# Shaping a minibinder against a Prevotella DUF306 protein

An exposed strand edge poses a chemical problem: its backbone offers hydrogen bonds, but water already satisfies them. A binder must replace that water while accommodating the greasy and charged side chains nearby. Here the target was a DUF306 domain-containing protein from an unclassified Prevotella, possibly just one domain of it, and the binder was a 67-residue miniprotein. All structures and effects on binding were computed, and none was tested experimentally.

Target sequence: MNKNFFYAAMAAALLASCSTSQKATSLTALNGEWNIEKIEGKAIDKSLSENEAFLGFDTAKKSVYGCTGCNRLTGSFGIDSNNVLDLSKMGSTRMMCKDMTTETMVLGALQKVKTFKVDKKGNLLLTNEKGNTIIELTKKK

Starting binder: SEEEFVERLIDSFLDQYPEYEYLYYENLGNSRYRAFFRRRGRSRPRYVDIHFGLLGQNAWYSFPDDQ

Predicted structure:
């Protein structure tokens, strides 16, 4: 057998390993807490809300939590191998804050989320069925 | 379970509003719950409603602090 053929086969195996690592990294990268920065291309005005708007994902338990800027969020989420993200089972507190702008934007946007991706900068993008970005989030430190 | 998440929301509420103490919650049916609290120094309970399901639909707001 040709030694060059063996080297090519080893290189192909490494590429397969990289592909597997990228998939696992994508699902693992969802895990953690994420500050909400933009909704449908419009930056959140953080001076309007009493609390920081954020989402947290526990991918091992498939639980989601966070804050709309006013009300607290919790629930379970569904996820599949195609990065489909089902947030339909979330619940929230129902308080009135002095300004409800951020919460209204966040809750309205969450209803449109169908998929997700994590970009190379480490930002989380929650996307609609067509892959258009609905919510942009940055990793919370 | 929904009840586990209700308990997490109660803990999250107390983190946000530490002047309150938790009393109990009631299941109102249809994935709705009512959590009761009391502000320290006051005797009258207050409540916060908790809803599960489609977010952003028919949101009714309860204020935990009333004079």
């Amino acid at each position: 057998m040709n030694k060059n053929f063996f080297y090519a086969a080893m290189a192909a195996a490494l590429l397969a390993s990289c592909s597997t690592s990228q998939k696992a990294t994508s699902l693992t990268a969802l895990n953690g807490e994420w500050n909400i920065e933009k909704i449908e291309g419009k930056a959140i005005d953080k001076s309007l809300s009493e609390n920081e708007a954020f989402l947290g994902f526990d991918t091992a338990k498939k639980s989601v939590y966070g804050c709309t800027g006013c009300n607290r969020l919790t629930g379970s989420f569904g996820i599949d191998s195609n990065n489909v993200l089902d947030l339909s089972k979330m619940g929230s507190t129902r308080m009135m804050c002095k300004d409800m702008t951020t919460e209204t934007m966040v809750l309205g946007a969450l209803q449109k989320v169908k998929t997700f991706k994590v970009d190379k900068k480490g930002n989380l993008l929650l996307t609609n069925e067509k892959g258009n970005t609905i919510i942009e989030l940055t990793k919370k430190k | 379970s929904e009840e586990e998440f209700v308990e997490r929301l109660i803990d999250s509420f107390l983190d946000q509003y530490p002047e309150y103490e938790y009393l109990y919650y009631e299941n109102l049916g249809n994935s709705r719950y009512r959590a009761f609290f009391r502000r320290r120094g006051r005797s009258r309970p207050r409540y916060v409603d908790i809803h599960f399901g489609l977010l952003g639909q028919n949101a009714w707001y309860s204020f935990p602090d009333d004079q």

In the starting model, the binder's third strand paired with the target backbone from Met90 to Arg94. Its first helix lay across target Arg72 to Ser76, and the loop after the strand reached toward a target helix. Each trial mutated the running best, initially this design.

## The first helix and its neighbors

Trial 1 combined p.Phe13Asn and p.Tyr17Phe, changing two binder rings that rested on target Met95. When they were introduced, predicted binding was greatly weakened. Asn13 only grazed target Arg72, Phe17 had no lasting contact, and binder Ser62 lost its backbone bond to target Arg94. Uncovering the nonpolar methionine was a plausible cost.

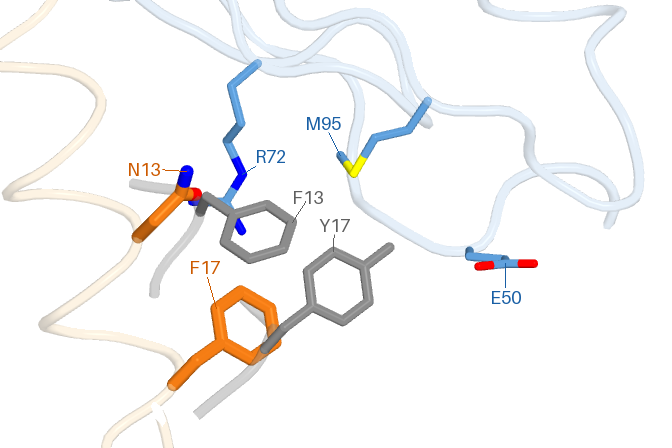
Positions of p.Phe13Asn and p.Tyr17Phe near target Arg72 and Met95, with old side chains gray, new ones orange and target residues blue. Each close-up shows one of several predicted models, with close polar atoms joined by dashes; the text counts only contacts that most of the models share.

Trial 2 made p.Leu9Lys, p.Gln16Met and p.Tyr61Trp. Leu9 had nestled among target Arg72, Leu73, Thr74, Ser92 and Thr93, and Gln16 had hydrogen-bonded to target Asn51. Tyr61 had lain against target Arg94, Met95, Met96 and Met100 while bonding to Glu103. As a result of these mutations, much predicted affinity was lost, and no reliable binding pose emerged. Burying a lysine beside an arginine could have been costly, as could losing either polar contact.

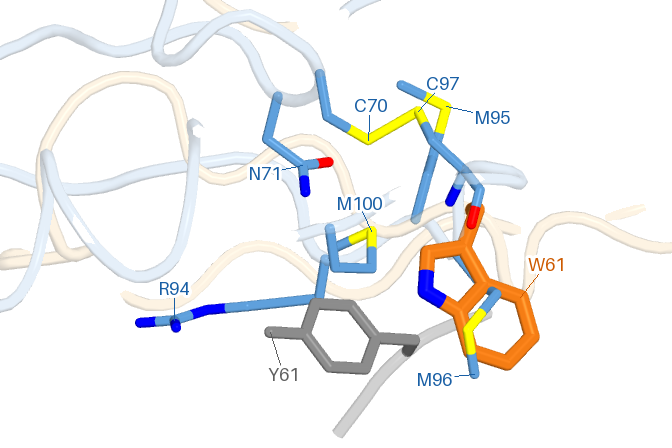
The p.Tyr61Trp site near target Arg94, Met95, Met96 and Met100, overlaid on the earlier pose.

Trial 3 tried p.Arg8Gln, p.Leu9Met and p.Phe52Tyr. Arg8 had brushed target Ser63 and Thr74, Leu9 had filled its niche, and Phe52 had covered target Gly91. Swapping these in left a far weaker predicted binder, with no dependable placement on the target. Flexible methionine may have fitted less well than branched leucine, though its effect was not isolated.

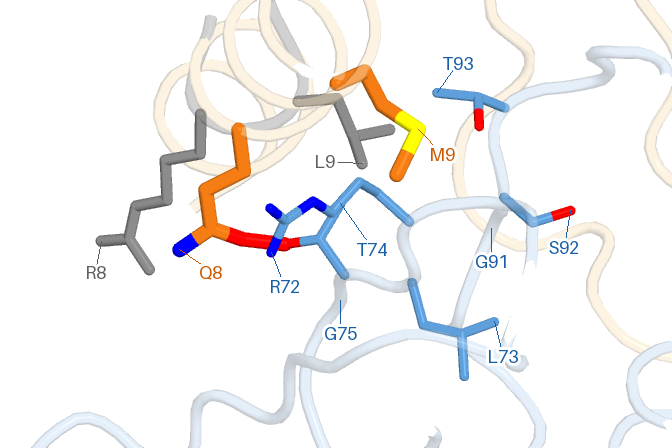
Positions of p.Leu9Met and p.Arg8Gln beside target Arg72 to Gly75, Ser92 and Thr93.

Trial 4 brought p.Phe5Asn, p.Arg8Ser and p.Gly53Asn. Phe5 had covered target Thr74 to Ser76 near the lightly engaged Arg8, while Gly53 had made a backbone bond to target Met90. With these in place, modeled binding was sharply weakened and the pose became uncertain. A small amide cannot cover a surface as a ring does, and replacing glycine may have strained the turn out of the strand.

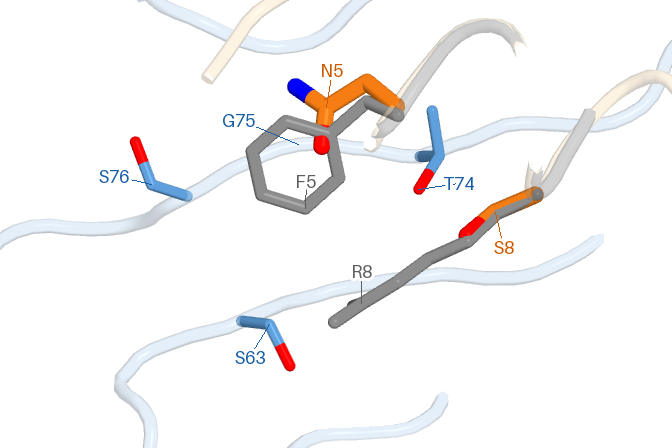
Positions of p.Phe5Asn and p.Arg8Ser near target Ser63 and Thr74 to Ser76, overlaid on the earlier pose.

## The paired strand and the loop beyond

Trial 5 paired p.Ile50Thr with p.Gly56Ile. Ile50 had pressed against target Thr93, and Gly56 had skimmed target Leu107 and Gln111. Predicted affinity fell steeply as a result, and no convincing complex formed. Threonine kept the branching that suits a strand but offered less nonpolar surface, and isoleucine may have restricted the loop.

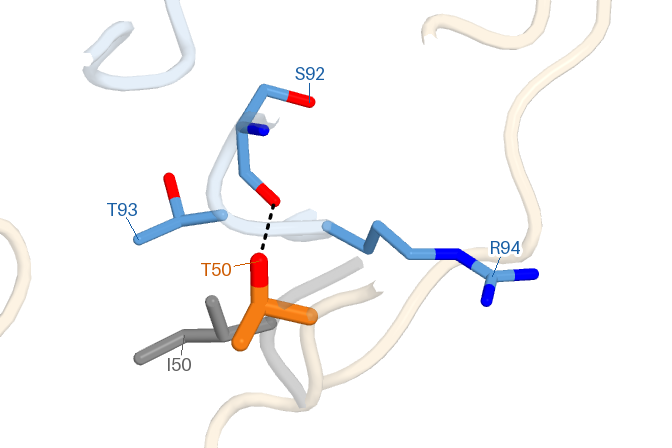
The p.Ile50Thr site opposite target Ser92, Thr93 and Arg94.

Trial 6 introduced p.Phe52Tyr, p.Leu55Arg and p.Trp60Asp. Phe52 had sat on target Gly91, and Trp60 had grazed target Arg94. Leu55 had contacted target Met90, Leu107 and Leu110, with a backbone bond to Gln111. The swaps left a stronger predicted binder, which became the running best.

Tyr52 now lay against target Lys89 and Met90, Arg55 made only glancing contact, and Asp60 made none consistently. Binder Leu54 occupied the nonpolar patch that Leu55 had left. Binder Phe5 shifted onto target Gly91, and binder Arg8 bonded to the backbone of target Gly75. The gain may have come from this overall reseating.

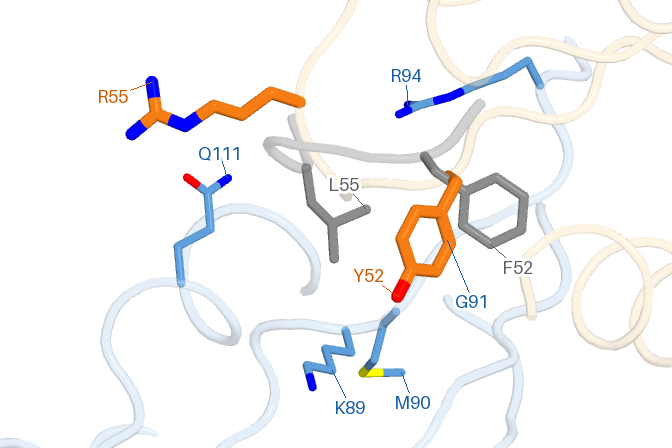
Positions of p.Leu55Arg and p.Phe52Tyr near target Lys89, Met90, Arg94 and Gln111, with the old binder overlaid on the new pose.

Trial 7 tested p.Asp49Glu, p.Ala59Gly and p.Phe63Tyr. Asp49 had paired through its backbone with target Arg94, while Ala59 had brushed target Met96 and Phe63 had leaned on it. When these were introduced, predicted binding was essentially unchanged, and the running best stood. Gly59 had no steady contact, and binder His51 lost a hydrogen bond to target Arg94. Glu49 and Tyr63 preserved the old contacts, probably because neither strand pairing nor ring packing depended on the altered atoms.

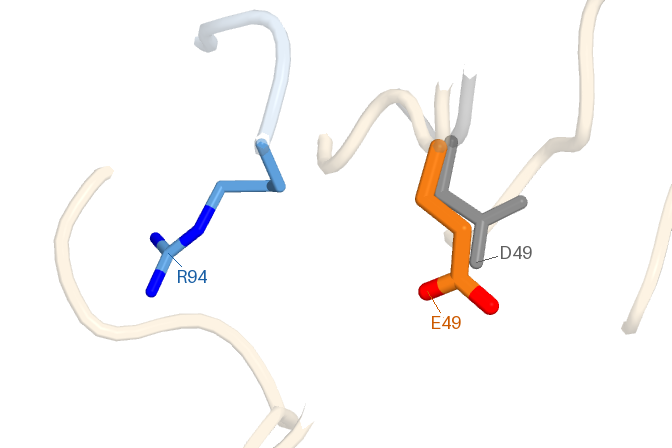
The p.Asp49Glu site beside target Arg94.

## Around the target's methionines

Trial 8 joined p.Tyr17Phe, at a ring touching target Met95, to p.Ala59Leu, at the fringe of target Met96. As a result, a great deal of predicted affinity was lost. Phe17 still reached the methionine, Leu59 found no steady partner, and binder Gln16 stopped packing against target Asn51. These modest changes did not explain so large a drop.

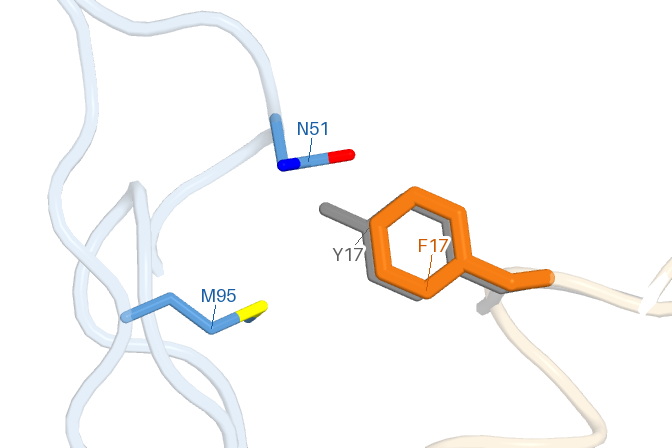
The p.Tyr17Phe site near target Asn51 and Met95.

Trial 9 made p.Leu54Ala and p.Tyr61Phe. Leu54 had covered target Met90, Gly91, Leu107 and Leu110, and Tyr61 now lay on target Arg94 and Met95. The swaps left a much weaker predicted binder without a trustworthy pose. Alanine was probably too short to fill the nonpolar patch, although the missing tyrosine hydroxyl may also have mattered.

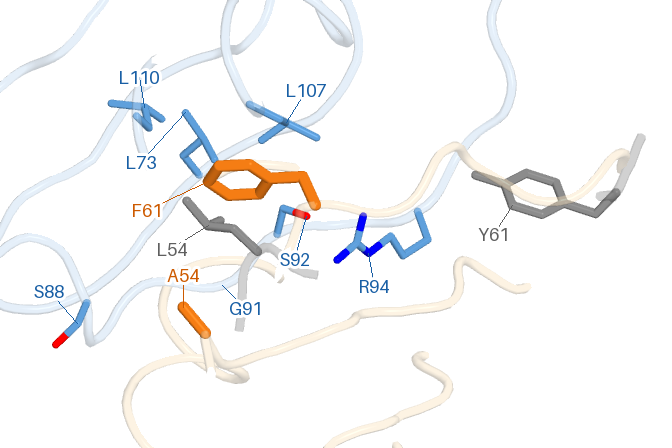
Positions of p.Tyr61Phe and p.Leu54Ala with target Gly91, Arg94, Leu107 and Leu110, overlaid on the earlier pose.

## Either side of target Thr93

Trial 10 combined p.Leu9Ala with p.Val48Met. Leu9 had bridged the target strands carrying Arg72 and Thr93, and Val48 had touched target Thr93 and Met95. When both were introduced, modeled binding was greatly weakened, and no pose could be assigned with confidence. Alanine may have left a cavity, while methionine may have crowded a space suited to valine.

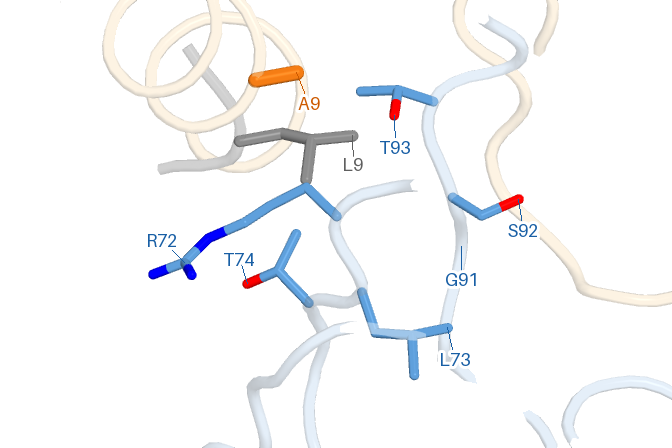
The p.Leu9Ala site among target Arg72, Leu73, Thr74, Ser92 and Thr93.

Trial 11 revisited p.Tyr17Phe and p.Asp49Glu, at the ring on target Met95 and the backbone link to target Arg94. Predicted affinity was lost as a result. Both contacts survived and binder Ala59 gained a backbone bond to target Arg94, but binder Tyr61 left target Arg94 and Met95, and binder Gln16 again lost its packing. Because Glu49 had been tolerated in trial 7, suspicion fell on Phe17, though the hydroxyl's role remained unexplained.

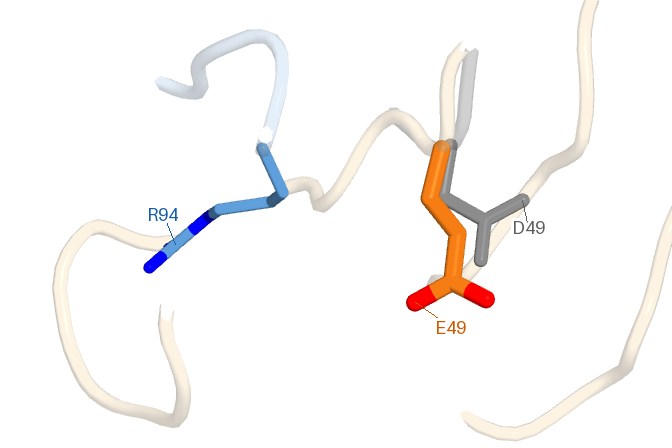
The p.Asp49Glu site next to target Arg94.

Trial 12 tried p.Ile50Tyr and p.Gly53Thr, replacing a side chain against target Thr93 and a glycine bonded to the backbone of target Met90. Swapping them in left a far weaker predicted binder with no settled pose. Together with trials 4 and 5, this suggested little room for a different shape at either position, though neither was ever changed alone.

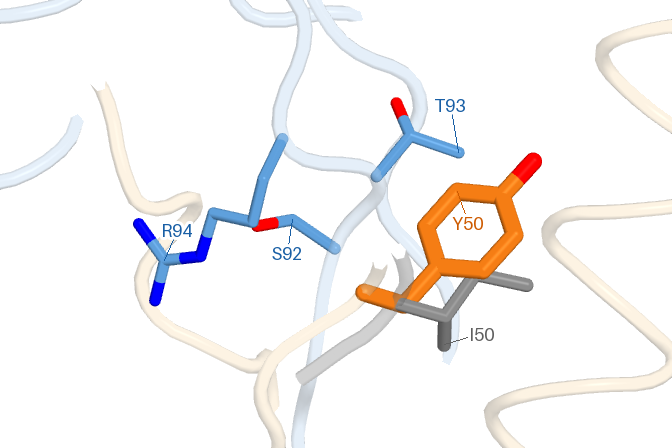
The p.Ile50Tyr site opposite target Ser92 to Arg94, overlaid on the earlier pose.

## The loop along target Arg94 and Met96

Trial 13 introduced p.Arg42Glu and p.Ser62Arg, at positions with no steady target contact in the running best. With them, predicted binding improved, and both were carried forward. Glu42 stayed clear of the target, while Arg62 lay against target Met96 and Cys97. Binder Gly56 and Asn58 engaged target Arg94, and Asn58 also bonded to the backbone of target Met95, although binder Tyr17 and Tyr61 lost their packing. The rearranged loop may have more than repaid those losses.

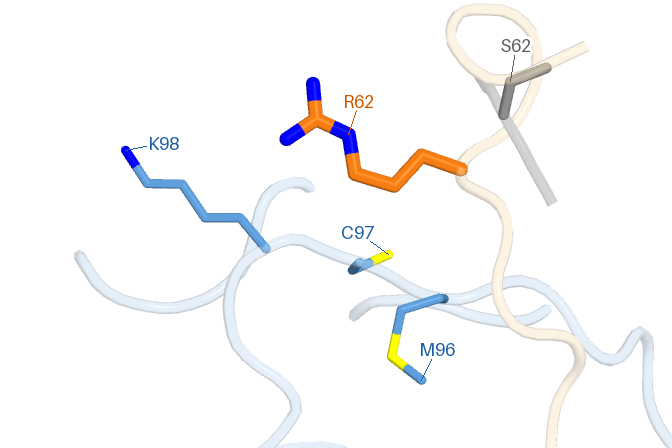
The p.Ser62Arg site near target Met96, Cys97 and Lys98, with the old binder overlaid on the new pose.

Trial 14 made p.Asp49Asn, p.His51Leu and p.Arg62Ser. Asp49 had paired with the backbone of target Arg94. His51 had paired with target Ser92 while touching and hydrogen-bonding to Arg94, and Arg62 had rested on target Met96 and Cys97. As a result of these mutations, predicted affinity was gained, giving a new running best.

Asn49 and Leu51 kept the strand pairing, and Leu51 still lay against target Arg94, whose aliphatic stem can suit a nonpolar partner. Ser62 now bonded to the backbones of target Arg94 and Met96, and binder Tyr17 regained target Met95. Since the same serine had been idle before trial 13, its value apparently depended on its surroundings.

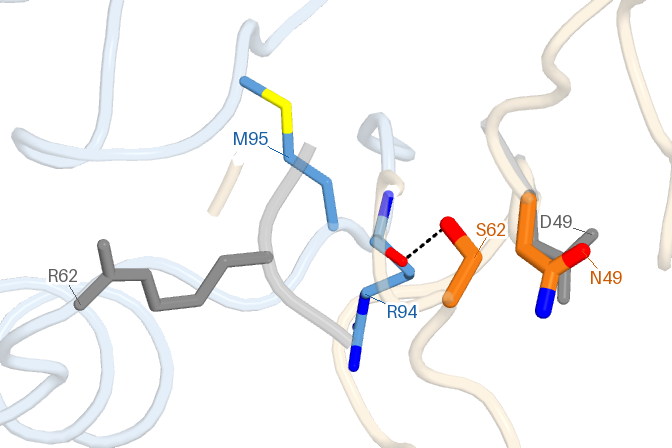
Positions of p.Arg62Ser and p.Asp49Asn near target Arg94 and Met95, with the old binder overlaid on the new pose.

## Side chains flanking the strand pair

Trial 15 paired p.Phe5Ile with p.Leu54Glu. Phe5 had spanned target Thr74 and Gly91. Leu54 had touched target Met90, Leu110 and Gln111, with backbone bonds to Arg94 and Gln111. The swaps left a much weaker predicted binder. Ile5 contacted target Thr74 and Gly75, whereas Glu54 merely grazed target Arg94. A carboxylate is costly to strip of water, which probably kept it off the nonpolar patch.

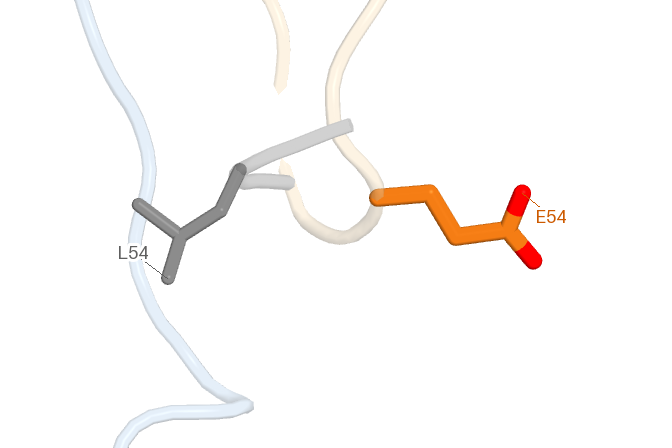
The p.Leu54Glu site, with the old binder overlaid on the new pose and no target residue close enough to draw.

Trial 16 tested p.Arg8Gln, p.Phe13Tyr and p.Val48Ile. Arg8 had by now hydrogen-bonded to target Thr74 and the backbones of Val64 and Gly75. Phe13 and Val48 had shared target Met95, with Val48 also touching Thr93. When these were introduced, predicted binding was severely weakened. Gln8 and Tyr13 had no steady contacts, Ile48 kept only target Thr93, and binder Tyr17 also left Met95. A new salt bridge from binder Asp60 to target Arg94 apparently could not offset the lost hydrogen bonds and methionine packing.

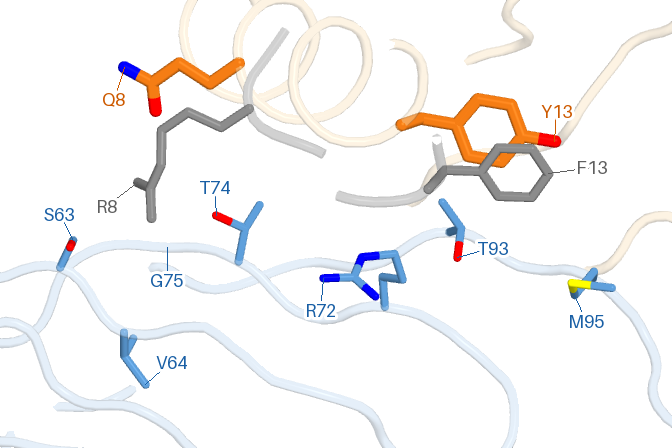
Positions of p.Arg8Gln and p.Phe13Tyr near target Val64, Thr74, Gly75 and Met95.

Trial 17 brought p.Leu9Ile, p.Leu51Glu and p.Ser62Asp. Leu9 had occupied its niche between target strands, Leu51 had engaged target Ser92 and Arg94, and Ser62 had bonded to target Arg94 and Met96. Much predicted affinity was lost as a result. Ile9 kept its contacts except target Leu73, and Glu51 retained those of leucine, but Asp62 disengaged. The loop may have lost an anchor, since aspartate's side chain cannot donate a hydrogen bond as serine's can.

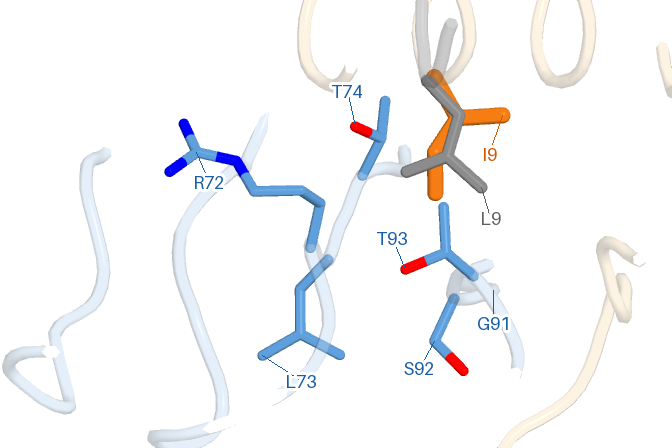
The p.Leu9Ile site among target Arg72 to Thr74 and Gly91 to Thr93.

Trial 18 combined p.Asn49Asp, p.Tyr52Phe and p.Tyr61Phe. Asn49 had paired with target Arg94, and Tyr52 had lain on target Lys89 and Met90. Tyr61 had once more stretched from target Arg94, Met95 and Met96 to Met100 and Glu103, bonding to the glutamate. Swapping these in left a far weaker predicted binder. Asp49 kept its backbone bond, Phe52 moved back to target Gly91, and Phe61 retained only target Arg94 and Met95. The hydroxyls may have helped seat both rings.

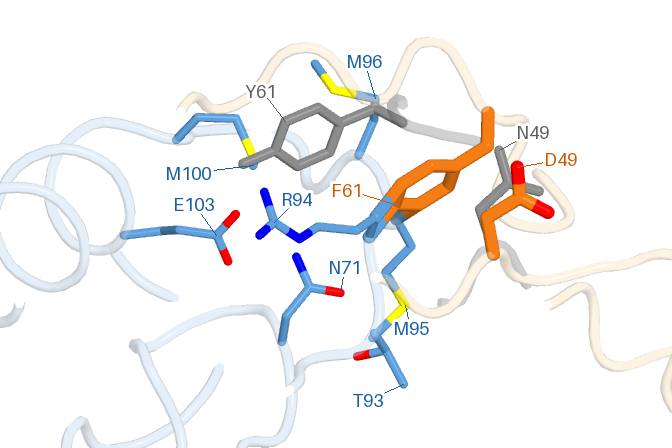
Positions of p.Tyr61Phe and p.Asn49Asp near target Arg94, Met95, Met100 and Glu103.

Trial 19 paired p.Leu9Ile, in the niche between target Arg72 and Thr93, with p.Phe63Arg, at the ring on target Met96. When they were introduced, predicted binding was essentially unchanged, and neither was kept. Ile9 held its contacts except target Thr93, while Arg63 only skimmed Met96. Isoleucine thus seemed an adequate stand-in, pointing to the other mutations as the likelier trouble in trial 17.

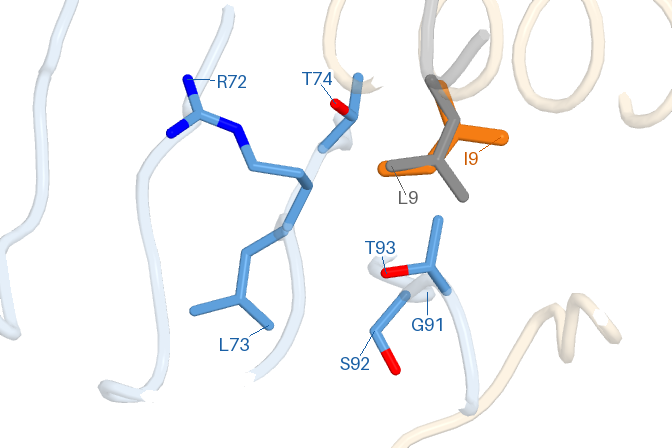
The p.Leu9Ile site between target Arg72, Leu73, Thr74, Ser92 and Thr93.

## The whole interface

The overall best was the design from trial 14, which had a confidently modeled interface and far better predicted binding than the start. It carried p.Arg42Glu, p.Asp49Asn, p.His51Leu, p.Phe52Tyr, p.Leu55Arg and p.Trp60Asp, with position 62 restored to serine.

Final binder: SEEEFVERLIDSFLDQYPEYEYLYYENLGNSRYRAFFRRRGESRPRYVNILYGLRGQNADYSFPDDQ

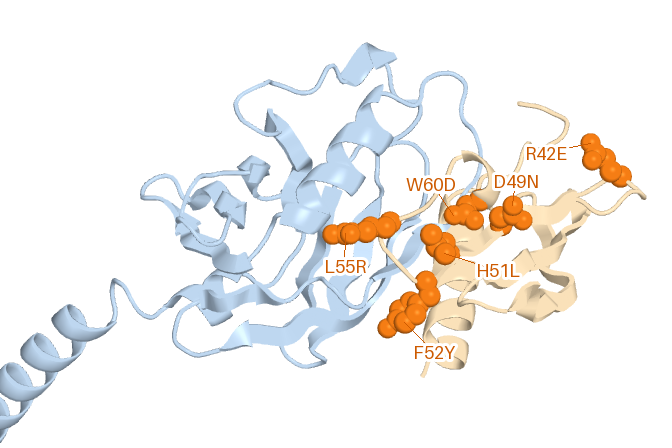
The final complex, with the target pale blue, the binder pale orange and side chains differing from the start as orange spheres.

Because mutations always came in groups, preferences at single positions remained inferences. The predictions favored backbone pairing from binder positions 49, 51 and 53 to target Arg94, Ser92 and Met90, with compact Val48 and Ile50 against target Thr93 and glycine at 53. On the binder's helix, they favored a ring at 5, arginine's long hydrogen-bonding reach at 8, and leucine or isoleucine at 9. Binder Phe13 and Tyr17 suited target Met95.

Along the strand and loop, the models favored binder Tyr52 against target Lys89 and Met90, Leu54 on the patch around target Met90 and Leu110, and Tyr61 reaching target Glu103. Ser62 suited the target backbone in the final setting, while the side chains at binder positions 49, 59 and 63 tolerated some variation.

The predictions disfavored shrinking or charging binder positions 9 and 54, uncovering target Met95, replacing Gly53, and removing the hydroxyls of Tyr17 or Tyr61. Adding acids merely to court target Arg94 brought no consistent benefit. The favored designs met that residue largely through backbone hydrogen bonds and close packing.